Client: Which surface of the target, ribonuclease VapC from Bacteroidota, does my minibinder cover?

Target sequence: MDGSRLLVDTNIILYALKGDNALTDLIDGQELFISFVTRIELLSFPKIDAAGIELIERFLQQVPVVESSPVINADAIYLRRKSGLEVPDAIIAASARFLGVRLMTADKDFKKVEEELDLLLYTK

Starting binder: GPLTAREAGDLALEEALREFREERGLNEDYTEEDLDDPELFSKFFTKYLKLIAKYGKPFIDEIFS

Folding the sequences together gives this model.
């Protein structure tokens, strides 16, 4: 929906970068956010080289990043204790909650917290 | 020869901005630095993301192969 705000996880960015145009059309017109964790993950894949870093870094500079903060970290602790989410996923979920926005993800593990946030689960 | 990663990024950005300007009747003096409305920026960014996937495909495929 145009004008909506949306936090996307790492796999959503990966699918878009791999040319999933149906996904890109779905997010079209929405204000996108990522967690700092997603930035770290995208720039640290084992096969990434200097060329890959340059390409990914360039487009990431255009995306608002939700940084670490005591509030987000405390909420990630709560979510992890409640649901068993891995730490990166708990931080991503806490980031979406902090902004008050929908989390879009392809990772079914986020269903563990679907009652705690507005979840859009993308299936390929 | 084939595009470098820098050239792919430059082409993606340039083409996305050109498409965005044409869609909205803006002239060539309008740049991404003028995009301070989040909704307008998101429309531009979606075009940019598709073109990164298009022009950057060899680099993207290598990372995630």
């Amino acid at each position: 929906m145009d004008g909506s705000r949306l936090l996307v996880d790492t796999n959503i960015i990966l699918y878009a970068l791999k040319g999933d145009n149906a996904l890109t059309d779905l997010i079209d017109g929405q204000e996108l956010f990522i967690s700092f964790v997603t930035r770290i993950e995208l720039l640290s894949f084992p096969k990434i080289d200097a060329a890959g870093i340059e390409l990914i870094e360039r487009f990431l500079q255009q995306v608002p990043v939700v940084e670490s903060s005591p509030v987000i970290n405390a909420d990630a602790i709560y979510l992890r204790r409640k649901s068993g989410l891995e730490v990166p996923d708990a931080i991503i979920a806490a980031s979406a909650r902090f902004l008050g926005v929908r989390l879009m993800t392809a990772d079914k593990d986020f269903k563990k917290v679907e009652e705690e946030l507005d979840l859009l689960l993308y299936t390929k | 020869g084939p595009l470098t990663a820098r050239e792919a990024g430059d082409l993606a950005l340039e083409e996305a901005l050109r498409e965005f300007r044409e869609e909205r009747g803006l002239n060539e003096d309008y740049t991404e630095e003028d995009l301070d409305d989040p909704e307008l920026f998101s429309k531009f960014f979606t075009k940019y993301l598709k073109l990164i996937a298009k022009y950057g495909k060899p680099f993207i495929d290598e990372i995630f192969s």

Consultant: It covers a largely helical face, where target Leu14, Leu17, Phe45, Leu55 and Phe59 offer nonpolar surface, bordered by charged residues such as Asp2, Asp25, Asp28 and Arg58. The binder's third helix supplies most contacts, and its first helix lies near target Ala51 and Arg58. All structures and effects discussed here are computed estimates, not measurements.

Client: What does Gly9Pro+Glu39Asp+Leu49Asn+Ile52Leu do to the binder?

Consultant: It is predicted to impair binding severely, and the model cannot place the binder reliably. Leu49 normally rests against target Ala16 and Phe59, a poor setting for a polar asparagine, and proline may disrupt the first helix. Either could contribute, but the four changes cannot be separated.

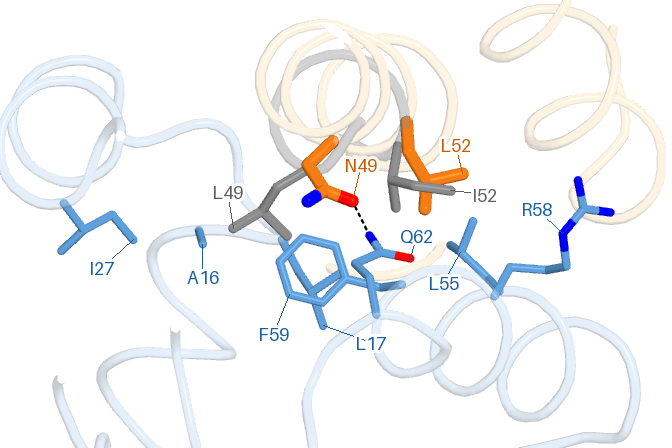
Leu49Asn and Ile52Leu near target Ala16, Leu17 and Phe59, with old side chains gray, new ones orange and target residues blue. In every panel, a dashed line is a polar contact in that particular model; the description keeps to bonds found in a majority of the models.

Client: And Ala5Val+Lys50Asp?

Consultant: Predicted affinity decreases sharply, with no dependable bound structure. Binder Lys50 forms a salt bridge with target Asp25, so aspartate would replace attraction with repulsion. Valine also adds branching where Ala5 meets target Ala51.

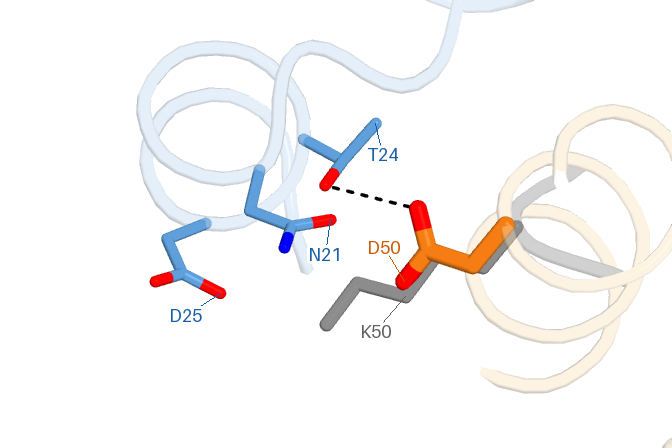
Lys50Asp beside target Asn21, Thr24 and Asp25.

Client: What about Ala5Pro alone?

Consultant: It is predicted to be beneficial and becomes the baseline. Proline touches target Ala51 just as alanine does, so the contacts do not explain the gain. Proline often suits the start of a helix and may steady this one.

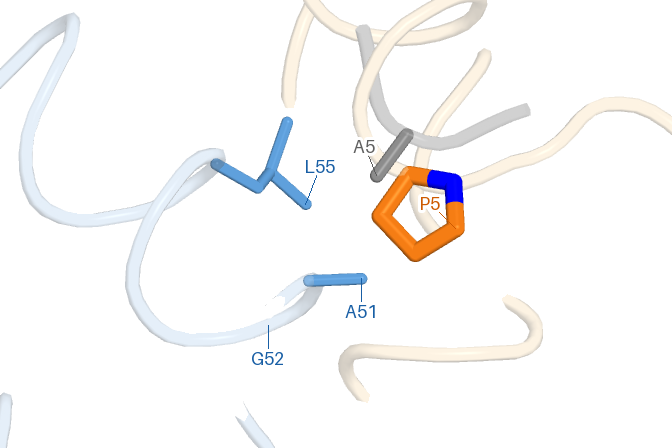
Ala5Pro near target Ala51, Gly52 and Leu55.

Client: How does Gly9Ala+Ser42Ala compare with that baseline?

Consultant: It is expected to enhance affinity, so both changes stay. Ala9 reaches target Arg58, which glycine only grazes. Ala42 still sits against target Gly29 and Gln30 but gives up serine's hydrogen bonds to the target backbone. Alanine favors helices more than either original residue, which may offset that loss.

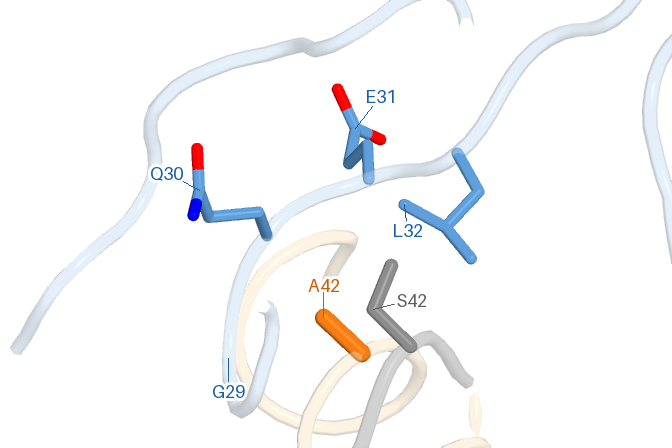
Ser42Ala beside target Gly29, Gln30 and Glu31.

Client: What happens with Ile52Phe+Ile60Leu?

Consultant: Predicted affinity increases, and this variant is the new baseline. Binder Ile52 touches only target Phe59, whereas the aromatic ring spans Leu17, Leu55 and Phe59. Leu60 keeps target Leu17 and Leu55 while releasing Lys18. Fuller coverage of this hydrophobic patch is a plausible cause, though neither change is isolated.

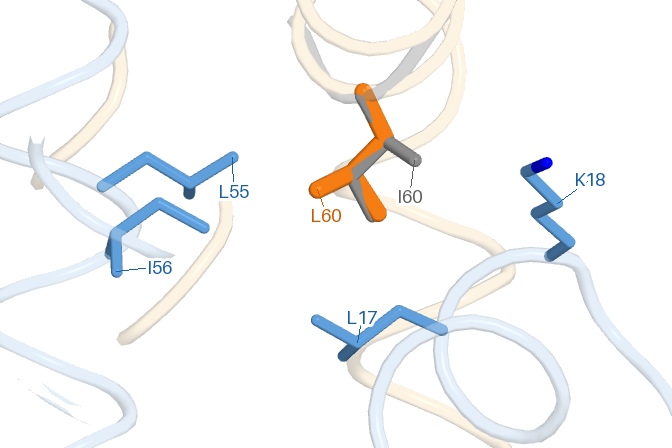
Ile60Leu among target Leu17, Lys18 and Leu55.

Client: Next, Asp10Trp+Phe64Tyr?

Consultant: This variant is far less likely to bind, by the model, which finds no convincing arrangement. Binder Phe64 nestles among target Leu14, Leu17, Lys18 and Phe45, where an added hydroxyl may lack room or a partner. Tryptophan also puts considerable bulk near target Arg58, which Asp10 only brushes.

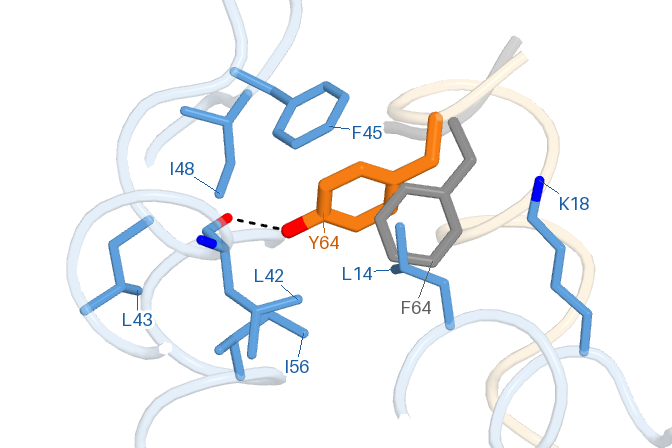
Phe64Tyr near target Leu14, Lys18 and Phe45.

Client: How does Arg6Glu+Gly56Ala fare?

Consultant: It is predicted to be neutral, so the baseline stands. Glu6 removes a like-charge pairing with target Arg58 but hardly reaches that residue, and Ala56 gains contact with target Leu55. Meanwhile binder Pro5 loses target Ala51 and Glu54, so gains and losses may cancel.

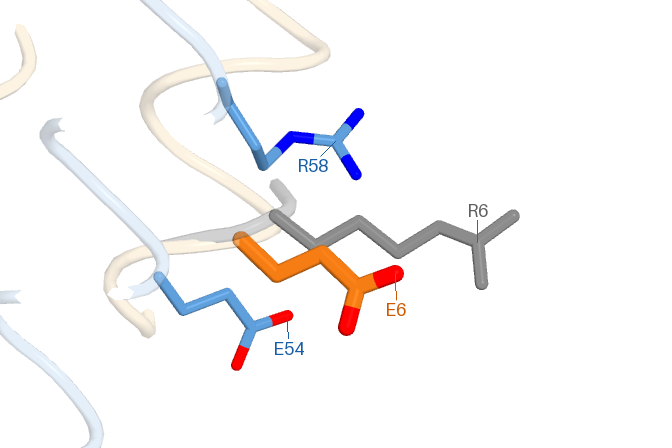
Arg6Glu beside target Glu54 and Arg58.

Client: And Arg6Val+Glu39Ala+Tyr48Arg+Ile63Glu?

Consultant: It is expected to reduce affinity greatly. Binder Ile63 fits among target Phe45, Ile48, Gly52 and Ile56, while glutamate touches only Lys47 and Ile48, suggesting that a charge suits this pocket poorly. Arg48 and Ala39 also largely lose their contacts with target Gln62 and Gly3, respectively, although Val6 picks up target Glu54.

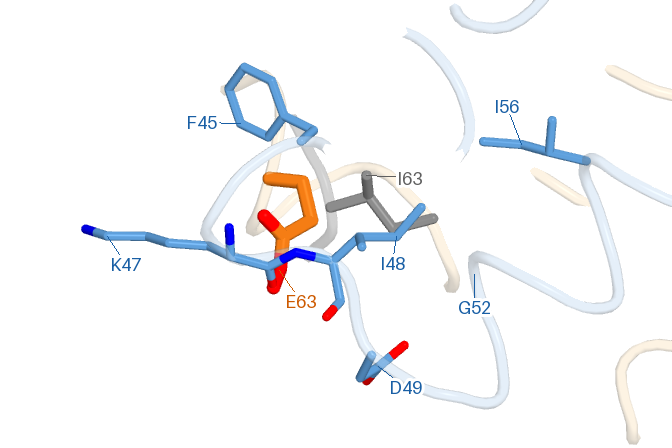
Ile63Glu near target Phe45, Lys47, Ile48 and Ile56.

Client: What does Lys50Arg do by itself?

Consultant: Predicted affinity is essentially unchanged, and the baseline keeps lysine. Arginine preserves the salt bridge to target Asp25 and adds hydrogen bonds to Thr24 and the Asn21 backbone. Extra bonds at an exposed site may merely replace bonds to water.

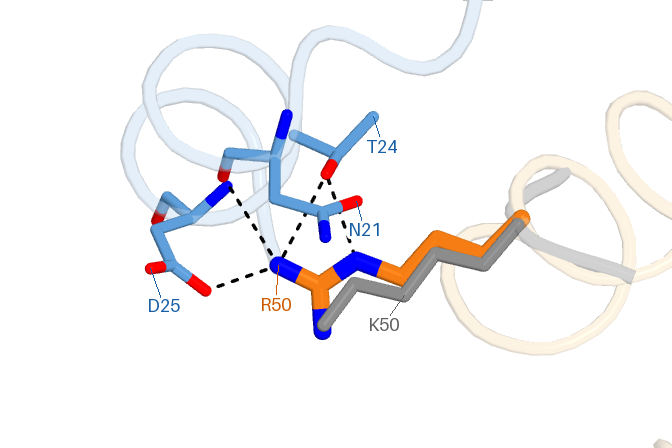
Lys50Arg with target Asn21, Thr24 and Asp25.

Client: What about Arg6Lys+Glu39Asp+Ala42Leu+Leu49Phe?

Consultant: It is predicted to be strongly deleterious, leaving the binding geometry unresolved. Binder Ala42 lies against target Gly29 and Gln30, and Leu49 against target Ala16, Thr24 and Phe59. Enlarging both may hold the helix off the surface, although the two charge-preserving changes could also matter.

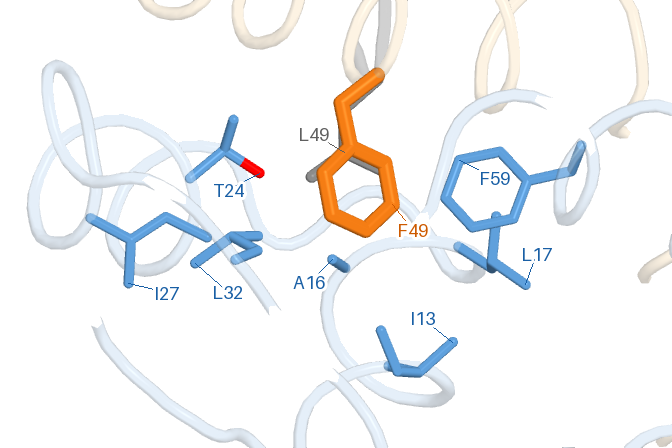
Leu49Phe near target Ala16, Thr24 and Phe59.

Client: And Lys43Glu+Gly56Pro?

Consultant: Predicted affinity decreases steeply, and no trustworthy complex emerges. Binder Lys43 bridges target Asp2 and Asp28, both of which would repel glutamate. Proline at 56, near target Leu55, could also kink the binder's main contact helix.

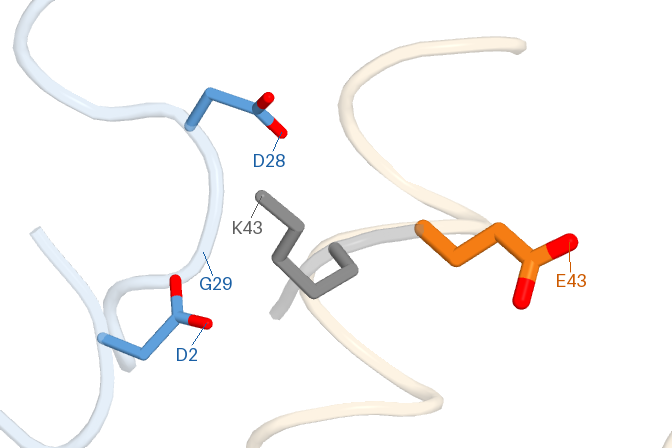
Lys43Glu beside target Asp2, Asp28 and Gly29.

Client: How about Ala9Asp+Leu13Lys+Lys50Arg+Gly56Ala?

Consultant: This is predicted to improve binding, and all four changes enter the baseline. Asp9 keeps contact with target Arg58, bringing an opposite charge though no salt bridge. Lys13 reaches target Gln62, where leucine has no consistent partner. Arg50 again adds its hydrogen bonds, and Ala56 meets target Leu55. Since Lys50Arg alone and Gly56Ala with Arg6Glu look neutral, the gain may come from the first helix or from the combination.

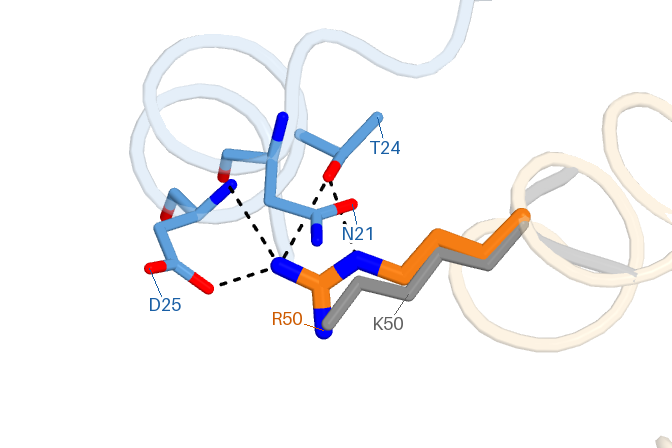
Lys50Arg, as part of this combination, beside target Asn21, Thr24 and Asp25.

Client: What is the effect of Pro5Trp+Ala53Asn?

Consultant: It is expected to reduce affinity substantially. Trp5 adds target Arg58 to proline's partners, and Asn53 hydrogen-bonds to the backbone of target Leu17 while also reaching Lys18 and Gly19. However, binder Lys13 loses target Gln62 and binder Ala56 loses target Leu55. The larger side chains may disturb the overall fit despite their added contacts.

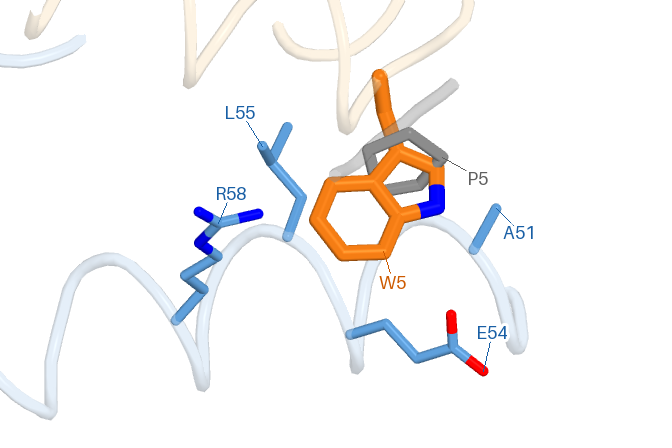
Pro5Trp near target Ala51, Glu54, Leu55 and Arg58.

Client: And Ala56Asn+Leu60Ile+Ile63Leu+Phe64Leu?

Consultant: By the model, it is much less likely to bind. Leu63 retains only target Ile48 from isoleucine's pocket, Leu64 loses target Leu17, and Ile60 trades target Leu55 for Lys18. Asn56 still touches target Leu55, but with a polar side chain. Shape appears to matter here as well as hydrophobicity.

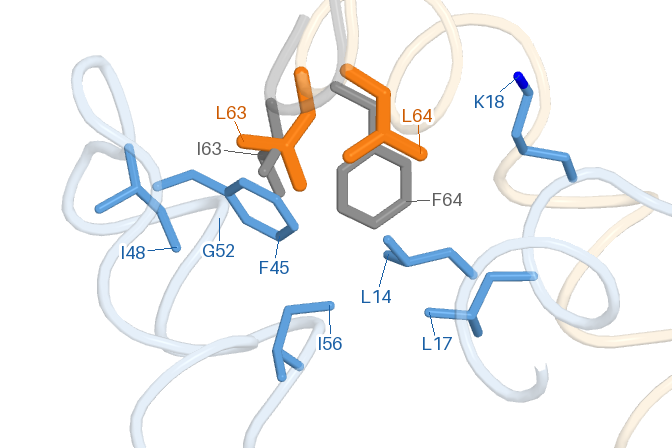
Phe64Leu and Ile63Leu among target Leu14, Leu17, Phe45, Ile48 and Ile56.

Client: What about Leu60Val alone?

Consultant: The predicted effect is neutral, so leucine stays. Valine keeps target Leu17 and exchanges Leu55 for Lys18, while binder Phe64 gains contact with target Ile56. Position 60 seems to tolerate different aliphatic residues, which points to the other changes behind the previous variant's decline.

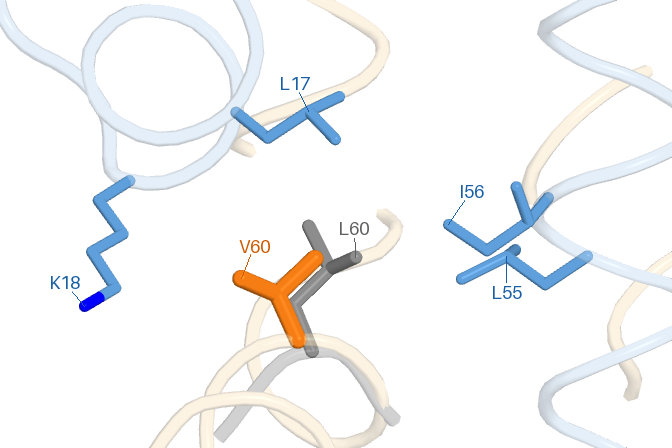
Leu60Val near target Leu17, Lys18 and Leu55.

Client: How does Ala53Tyr+Phe64Val do?

Consultant: It is predicted to impair binding markedly. Val64 retains only target Lys18, abandoning Leu14, Leu17 and Phe45. Tyr53 extends beyond target Leu17 to Lys18 and Gly19, but that apparently cannot make up for the vacated pocket and may itself cause crowding.

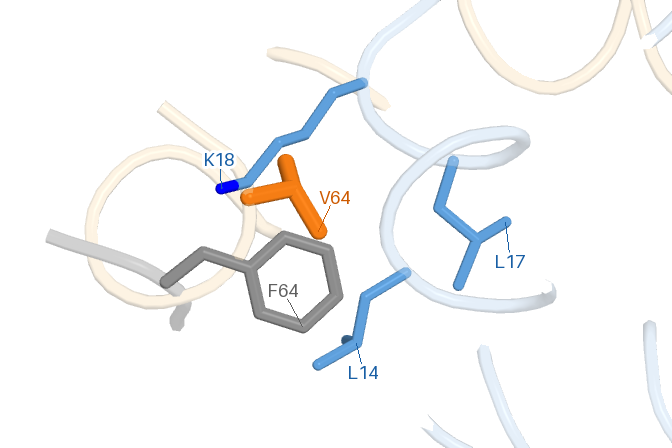
Phe64Val near target Leu14, Leu17 and Lys18, with the old binder overlaid on the new pose.

Client: And Pro5Val+Phe52Tyr?

Consultant: Predicted affinity decreases by a wide margin. Val5 keeps target Leu55 but loses Ala51 and Glu54. Tyr52 retains the ring's contacts and adds a hydrogen bond to the backbone of target Leu55, which may not repay the cost of burying a hydroxyl. Either change could be responsible.

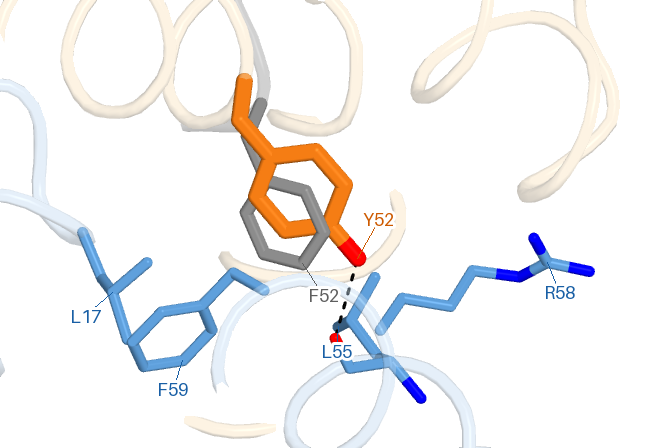
Phe52Tyr among target Leu17, Leu55 and Phe59.

Client: Which design comes out best overall?

Consultant: It is the baseline carrying Ala5Pro+Gly9Asp+Leu13Lys+Ser42Ala+Lys50Arg+Ile52Phe+Gly56Ala+Ile60Leu. Its predicted affinity is far higher than the starting binder's, and its interface is modelled with confidence.

Final binder: GPLTPREADDLAKEEALREFREERGLNEDYTEEDLDDPELFAKFFTKYLRLFAKYAKPFLDEIFS

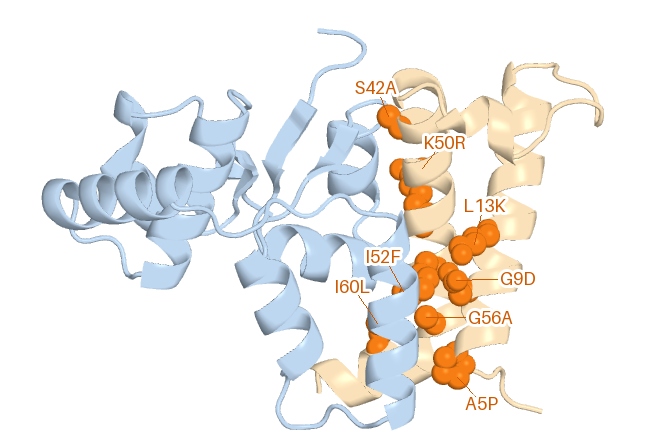
The final complex, with the target pale blue, the binder pale orange and side chains that differ from the start as orange spheres.

Client: So what does this target want from a binder?

Consultant: The predictions favor a well-fitted hydrophobic stripe along the third helix. Binder Phe45, never varied, and Leu49 flank target Phe59, while binder Phe52 spans target Leu17, Leu55 and Phe59. Binder Ile63 and Phe64 fill the pockets around target Phe45, and position 60 accepts leucine or valine. Alanine suits the close approaches at binder positions 42, 53 and 56.

At the edges, the predictions favor lysine or arginine at binder position 50 opposite target Asp25, proline at the start of the first helix, and possibly Asp9 and Lys13 facing target Arg58 and Gln62. They disfavor acidic residues facing the target's aspartates, proline within helices, bulk at close approaches, polar groups in the hydrophobic stripe and a smaller residue at binder position 64. These warnings are inferences from combined changes, and extra contacts or hydrogen bonds alone do not ensure higher predicted affinity.